How can a small protein grip a surface that mixes exposed tyrosines and a methionine with lysines, arginines and a glutamate? Burying the nonpolar parts is favorable, but charged groups need a partner or access to water. That is the problem posed by this site on the bacterial UPF0213 protein in the ldhD 5' region.

Target sequence: MEAPSENGFYFYVLWCADQTLYTGYTVNLKQRVARHNSGQGAKYTRVPKRRPVQLLYYESFENQHDAMSAEYFFKKQSRKEKLKYLKNNGVIVTTFSH

Starting minibinder, 79 residues: QIPFPLNVPNPEEAEAAYDIRKDVAEEYEDAREAERALRRRLRRYFRSRGVEDAERKAEEIAAAYRRYLREEERRRREQ

This is the structural model for those sequences.
Amino acid sequence: MEAPSENGFYFYVLWCADQTLYTGYTVNLKQRVARHNSGQGAKYTRVPKRRPVQLLYYESFENQHDAMSAEYFFKKQSRKEKLKYLKNNGVIVTTFSH
Amino acid sequence: QIPFPLNVPNPEEAEAAYDIRKDVAEEYEDAREAERALRRRLRRYFRSRGVEDAERKAEEIAAAYRRYLREEERRRREQ
Repeated sequence: MEAPSENGFYFYVLWCADQTLYTGYTVNLKQRVARHNSGQGAKYTRVPKRRPVQLLYYESFENQHDAMSAEYFFKKQSRKEKLKYLKNNGVIVTTFSH
Repeated sequence: QIPFPLNVPNPEEAEAAYDIRKDVAEEYEDAREAERALRRRLRRYFRSRGVEDAERKAEEIAAAYRRYLREEERRRREQ
């Protein structure tokens, strides 16, 4: 999924290289994804086995509060619930054993 | 309930503060320990940005987070 380069209020989901999900909030999604991949994003994505990350999904909002709320409630869901939410929004991931 | 009101006018600084809080939430379960860690990290960040009143802002945000954590704990006990 291609990241918008304009400023905004974004809830987003990354697919990490270890087949885990990372949920976040940002005002510039393209820049934030690049920072994750450079290892300067978040503590979670600084772990080398979790990079490179891919932008899996995002939603834009009119304000910070709504974007942060969306990120908060999504983050608290189980992996199964998260994957169901993504599937309902047209996003399907494939997992495999290493 | 919304877990973390951010009264940080600069959007990039608000995003960074939000990220720091998320890191603290993953590392600490105890509300007092979380508050201390969050305050320390926010102070360091705000000072590196040249933010006016960095100490006060860090304290306000960290205290709000501790209040949130205690309220969440209370709700769980009342279930």

All structures and binding outcomes here are computer predictions, not measurements. Each round makes substitutions in the baseline, the best binder so far, and is compared with it.

## Round 1

Suppose V8I+I61V were present. Would the binder become poorer?

Prediction: No, a better one. Neither position 8, in a loop, nor 61, in helix 3, steadily touches the target before or after, and binder K22 loses a hydrogen bond to target Y22. The contacts do not explain the gain. This variant becomes the baseline.

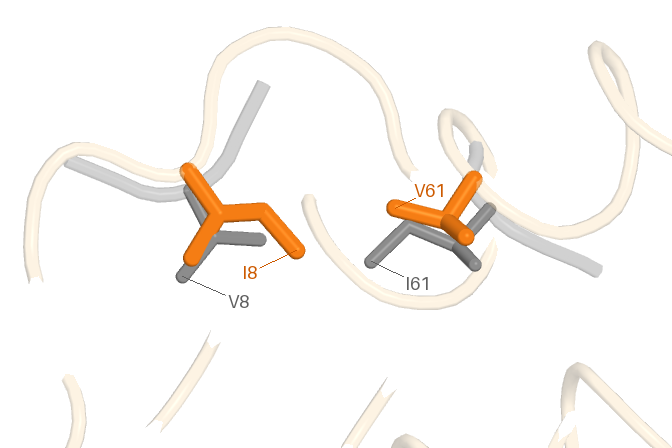
V8I+I61V, with old side chains gray and new ones orange; target residues, blue in these close-ups, are too distant to appear. In every panel, a dashed line is a polar contact in that particular model; the description keeps to bonds found in a majority of the models.

## Round 2

With Y18N+D19W, does the binder become less sticky?

Prediction: Yes, far less, with no reliable pose. In baseline helix 1, Y18 lies against target Y25, M68 and E71 and hydrogen-bonds to the latter two, while D19 pairs with target R32. Asparagine probably cannot cover that patch, and tryptophan has no charge to offer the arginine.

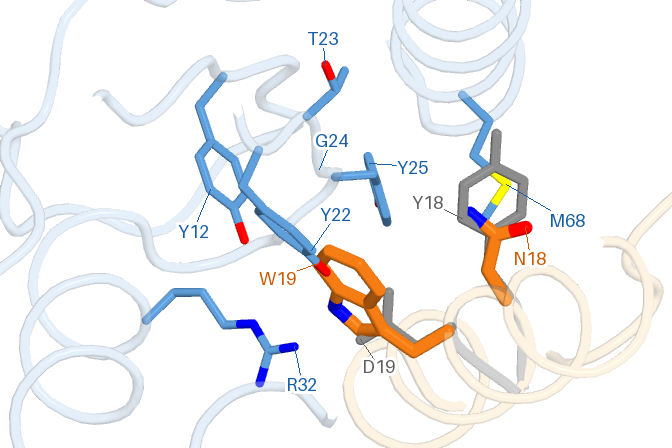
Y18N+D19W overlaid on the baseline pose, near target Y25, R32 and M68.

## Round 3

How does Q1I+I2S bind compared with the baseline?

Prediction: More weakly. In the N-terminal loop, Q1 only grazes target Y72, whereas I2 rests on target S69 and F73. Neither replacement holds a contact. Losing the nonpolar side chain at 2 is the likelier cause.

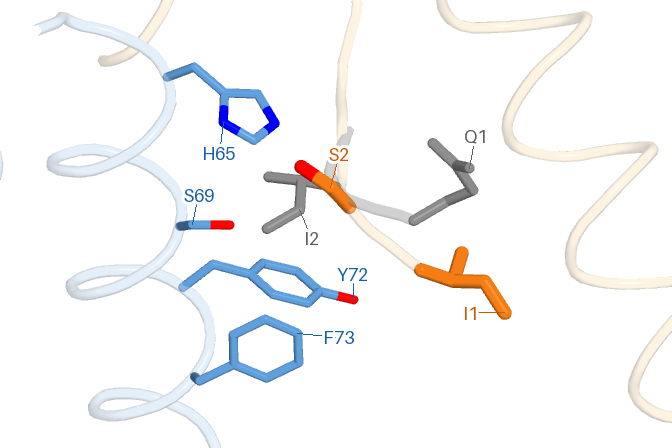
Q1I+I2S near target H65, S69, Y72 and F73.

## Round 4

Should E15D+E27Q bind worse than the baseline?

Prediction: Yes, far worse. E15 in helix 1 packs against target Y25 and T26, hydrogen-bonds to T26 and the V27 backbone, and forms salt bridges with R32 and R35. Aspartate keeps the T26 bond and R35 bridge but loses the Y25 and V27 contacts, suggesting that it is too short. Binder Q27 also gives up the salt bridge to target K43.

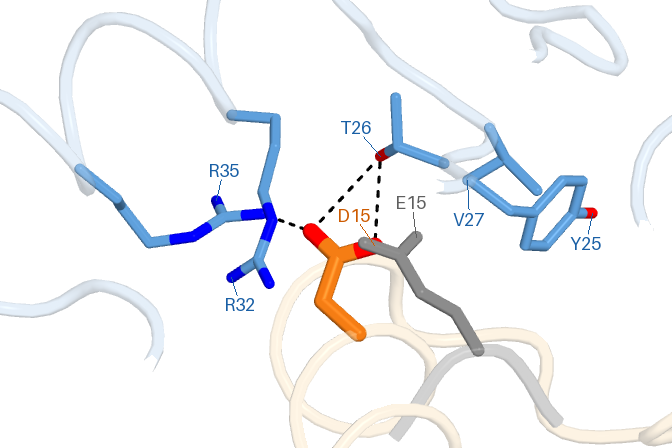
E15D beside target Y25, T26, V27, R32 and R35.

## Round 5

Would E15R+Y18R make a poorer binder?

Prediction: Yes, much poorer, and the model cannot place it with confidence. Binder R15 brings positive charge to where glutamate paired with target R32 and R35, so repulsion is likely. R18 also removes the ring from the patch around target Y25 and M68.

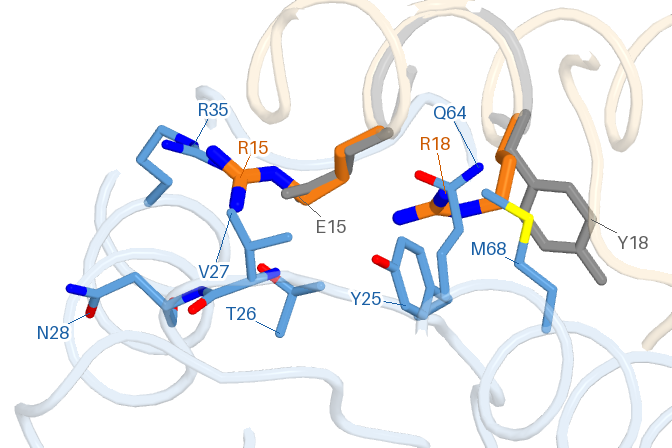
E15R+Y18R overlaid on the baseline pose, near target Y25, R35 and M68.

## Round 6

Does P3G+E55Y leave the binder less sticky?

Prediction: Yes, much less, with no dependable binding position. Baseline P3 sits against target Y72, while E55 in helix 3 has no lasting contact. Glycine removes the proline ring and may loosen the loop, though an indirect effect of Y55 remains possible.

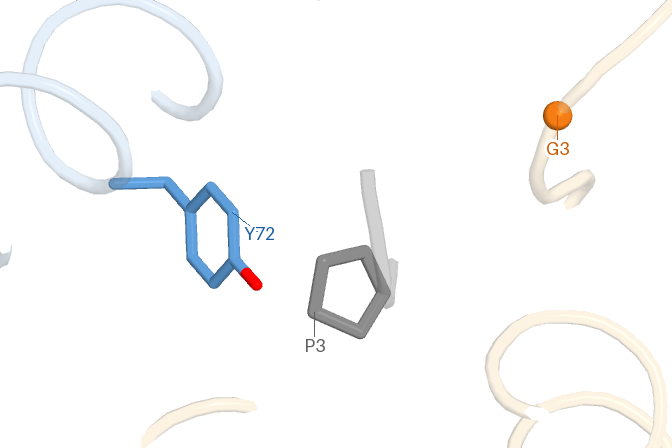
P3G overlaid on the baseline pose, beside target Y72.

## Round 7

How does I2R+K22Y compare with the baseline?

Prediction: It binds more weakly. Binder R2 loses isoleucine's contacts with target S69 and F73. In helix 1, K22 hydrogen-bonds to the target T23 backbone and pairs with E71; tyrosine instead leans on target Y22, T23 and K75. The binder shifts, and new salt bridges from its D19 and R21 apparently do not make up for the losses.

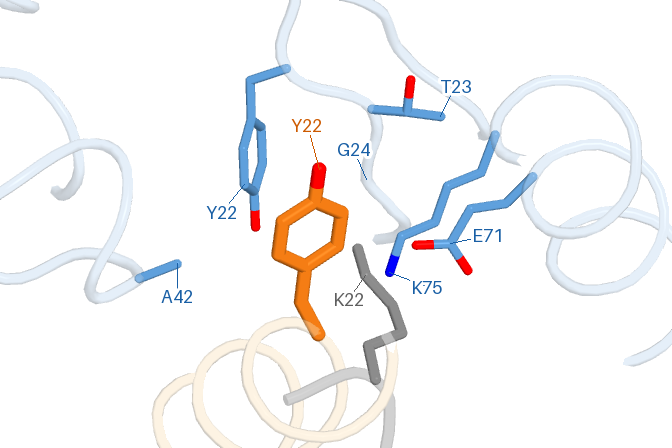
K22Y among target Y22, T23, E71 and K75.

## Round 8

Should we expect worse binding from E15D+K22Q?

Prediction: Yes, far worse, with no convincing pose. Aspartate again shortens the side chain reaching toward target Y25 and V27, and neutral glutamine cannot form lysine's salt bridge with target E71. Two polar anchors on helix 1 are probably compromised together.

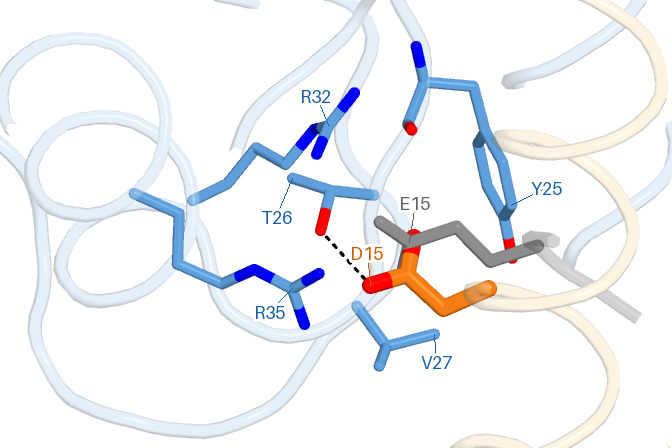
E15D near target Y25, T26, V27, R32 and R35.

## Round 9

Suppose the binder carried E15Y+Y68W. Would it be poorer?

Prediction: Yes, much poorer, and its placement is uncertain. Tyrosine at 15 offers bulk but no charge to target R32 and R35. In helix 3, tryptophan removes the hydroxyl of binder Y68, which hydrogen-bonds to target Y72 in the baseline. Either change could be responsible.

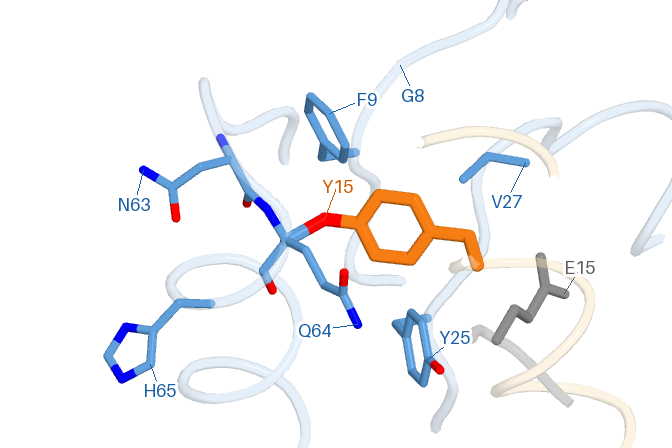
E15Y with target Y25, V27, Q64 and H65.

## Round 10

With Y18F+E26Y, is the binder less sticky?

Prediction: No, it becomes far stickier. F18 gives up tyrosine's hydrogen bonds but still packs against target Y25, M68 and E71, and adds G24. Further along helix 1, position 26 trades a salt bridge with target K75 for packing against K43 and Y44 and a hydrogen bond to R50.

Binder D23 also gains a hydrogen bond to the target K43 backbone, while the salt bridges from binder E15 to target R32 and binder E27 to target K43 disappear. Broader packing plausibly outweighs the lost charge pairs, though neither substitution can be credited alone. Both enter the baseline.

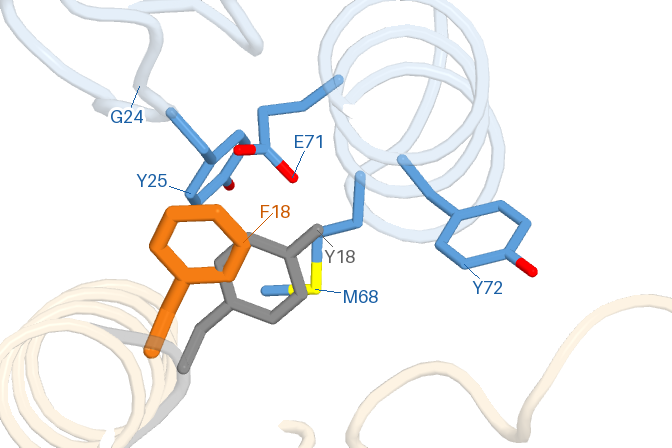
Y18F against target G24, Y25, M68, E71 and Y72.

## Round 11

How does P3I+A14I bind relative to the new baseline?

Prediction: Far more weakly, with no trustworthy pose. P3 rests on target Y72, and A14 in helix 1 just brushes target Q64 and M68. Isoleucine may alter the loop's shape at 3 or crowd the interface at 14.

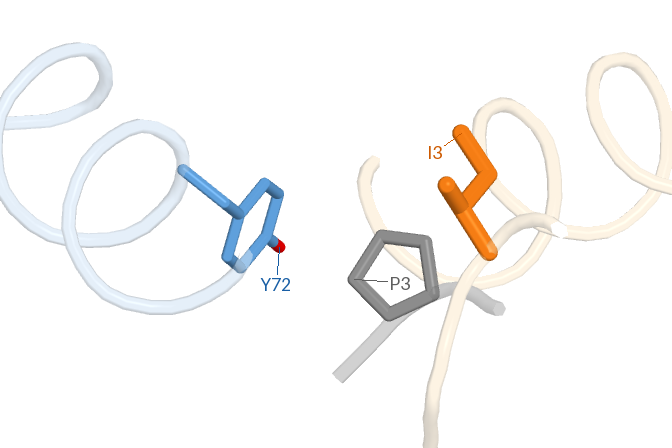
P3I overlaid on the baseline pose, next to target Y72.

## Round 12

Is D23E+E27D likely to bind worse?

Prediction: Yes, far worse, although both charges are preserved. Binder E23 loses aspartate's hydrogen bond to the target K43 backbone and only skims A42 and K43. D27 gains a salt bridge with K43, but the pose moves, separating binder F18 from target G24 and binder Y26 from target Y44. Side-chain length seems to matter here.

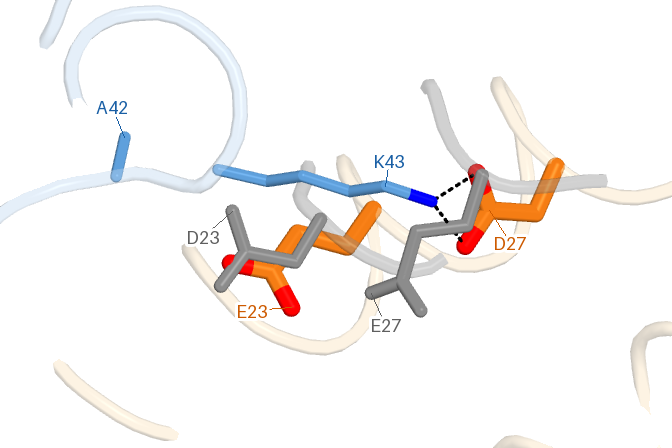
D23E+E27D beside target A42 and K43.

## Round 13

Would the binder be poorer with I8V+F18Q?

Prediction: Yes, much poorer. Of phenylalanine's partners, target G24, Y25, M68 and E71, glutamine keeps only Y25. Position 8 loses its backbone hydrogen bond to target Q64, and the binder shifts. Since the starting design accommodates V8, the missing ring is the stronger suspect.

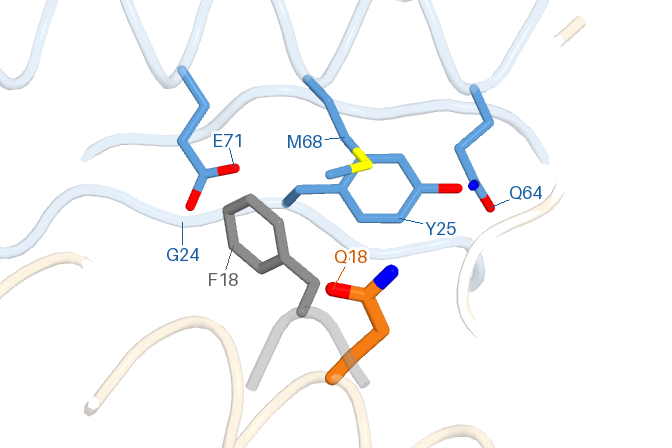
F18Q near target G24, Y25, Q64, M68 and E71.

## Round 14

Does A14V+K22R reduce stickiness?

Prediction: Yes, greatly, leaving no well-defined pose. Baseline K22 touches target Y22, bonds to the T23 backbone and pairs with E71. Arginine keeps the charge, but its broad tip may not fit. Valine at 14 could also crowd target Q64 and M68, which alanine only grazes.

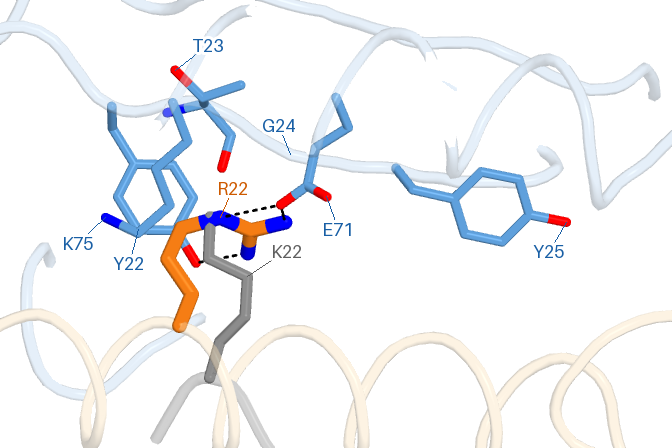
K22R near target Y22, T23, E71 and K75.

## Round 15

How does binding change with P5L+D23Y?

Prediction: It becomes far weaker, and no credible pose emerges. In the baseline, loop residue P5 lies against target H65, and D23 bonds to the target K43 backbone. Leucine may relax the loop, while tyrosine is probably too large to reproduce aspartate's short-range bond.

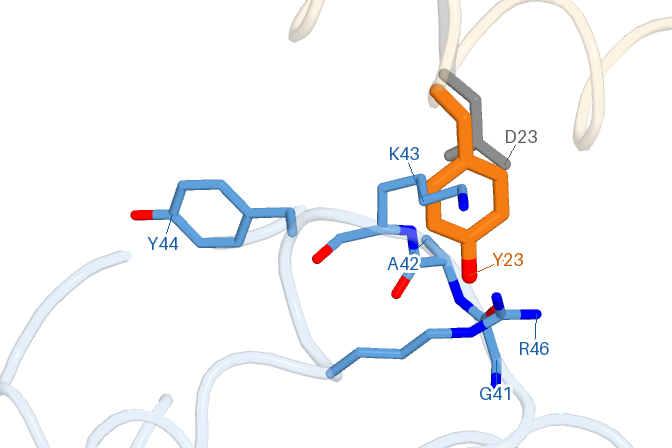
D23Y overlaid on the baseline pose, near target A42, K43 and Y44.

## Round 16

Should L6E+F18W bind worse than the baseline?

Prediction: No, about the same. L6 packs against target M68 and makes a backbone hydrogen bond to Q64, whereas E6 merely brushes H65. W18 retains target Y25, M68 and E71, exchanges G24 for Y72, and hydrogen-bonds to E71. Binder F4 also comes to rest on M68. Gains may be offsetting losses, and the baseline is kept.

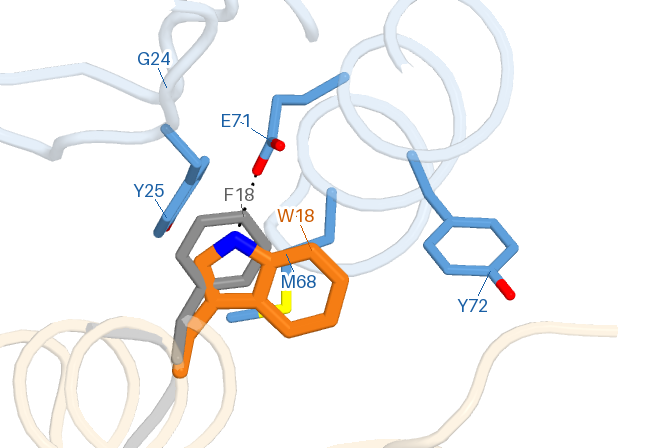
F18W among target G24, Y25, M68, E71 and Y72.

## Round 17

Suppose P3V+F18E were introduced. Would the binder be poorer?

Prediction: Yes, far poorer, with its position unresolved. Glutamate replaces a well-packed ring with a negative charge near target E71, inviting repulsion and costly burial. Valine also removes the proline that meets target Y72.

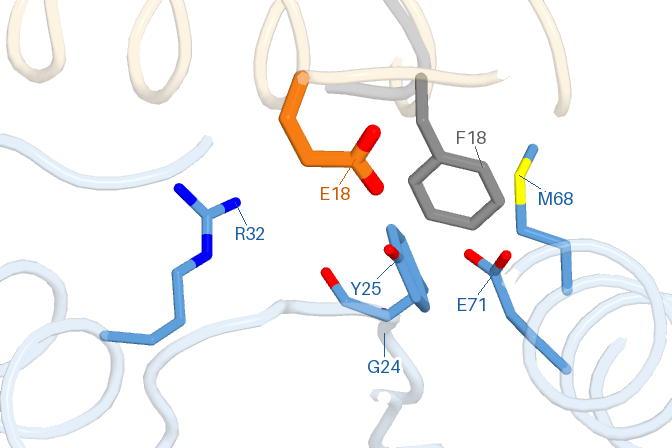
F18E near target G24, Y25, R32, M68 and E71.

## Round 18

Is the binder less sticky with L6N+I8H?

Prediction: Yes, far less, and the model settles on no clear pose. Baseline L6 and I8 both bond to target Q64 through their backbones, and L6 covers M68. Polar replacements may disturb the loop's shape. Round 16 tolerates losing leucine alongside W18, so that loss need not be the whole explanation.

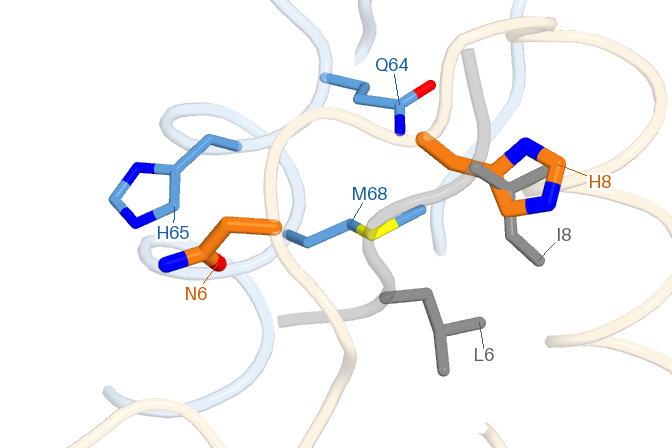
L6N+I8H overlaid on the baseline pose, near target Q64, H65 and M68.

## Round 19

How does D23N+E72S bind compared with the baseline?

Prediction: Far more weakly, without a reliable pose. Asparagine matches the size of binder D23 but lacks its charge beside target K43. In helix 3, serine is probably too short to keep the hydrogen bond from binder E72 to target Y72. Their separate effects are unknown.

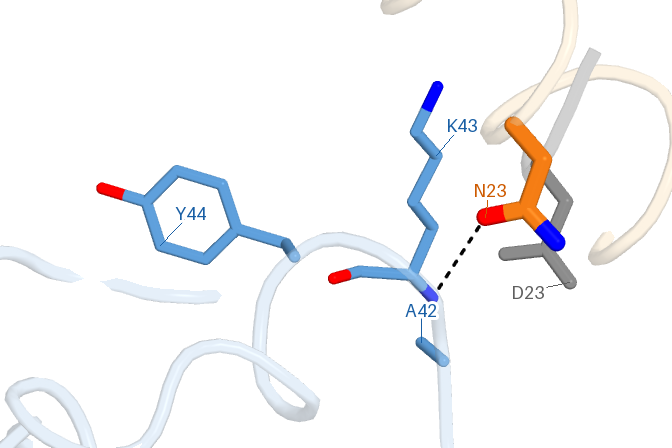
D23N beside target A42, K43 and Y44.

## What the target wants

The best design carries V8I+I61V+Y18F+E26Y. It has a confidently modelled interface and is predicted to bind far better than the start.

Final sequence: QIPFPLNIPNPEEAEAAFDIRKDVAYEYEDAREAERALRRRLRRYFRSRGVEDAERKAEEVAAAYRRYLREEERRRREQ

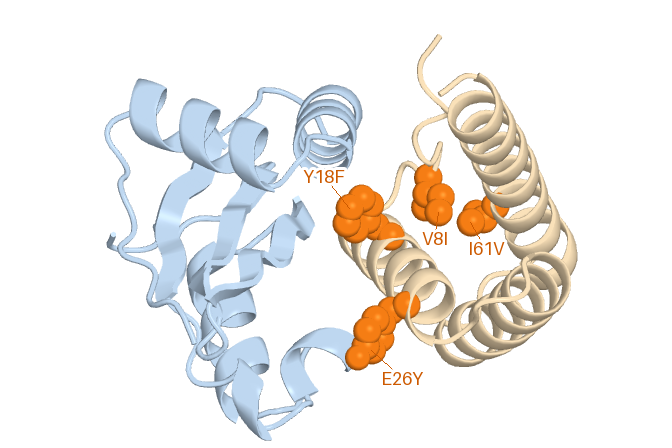
The final complex, with the target pale blue, the binder pale orange and side chains that differ from the start as orange spheres.

Substitutions always come in pairs here, so preferences at single positions are inferences. On helix 1, the predictions favor an aromatic ring at 18, against target Y25 and M68: phenylalanine in the best design, with tyrosine and tryptophan also accommodated. They favor pairing F18 with tyrosine at 26, which reaches target K43, Y44 and R50.

Around those rings, the predictions favor polar side chains of the right length and charge: E15 for target T26 and V27, D19 for target R32, K22 for target T23 and E71, and D23 with E27 beside target K43. In the binder's loop, they favor nonpolar I2, P3 and P5 along target Y72 and H65, and a backbone that meets Q64 at positions 6 and 8. Binder Y68 and E72 support the contact with target Y72 from helix 3.

The predictions argue against nonaromatic polar residues at 18, extra bulk at 14 and replacing the loop prolines. They also discourage seemingly conservative changes at the polar anchors, since every variant containing E15D, K22R, D23E or D23N is predicted to bind far worse.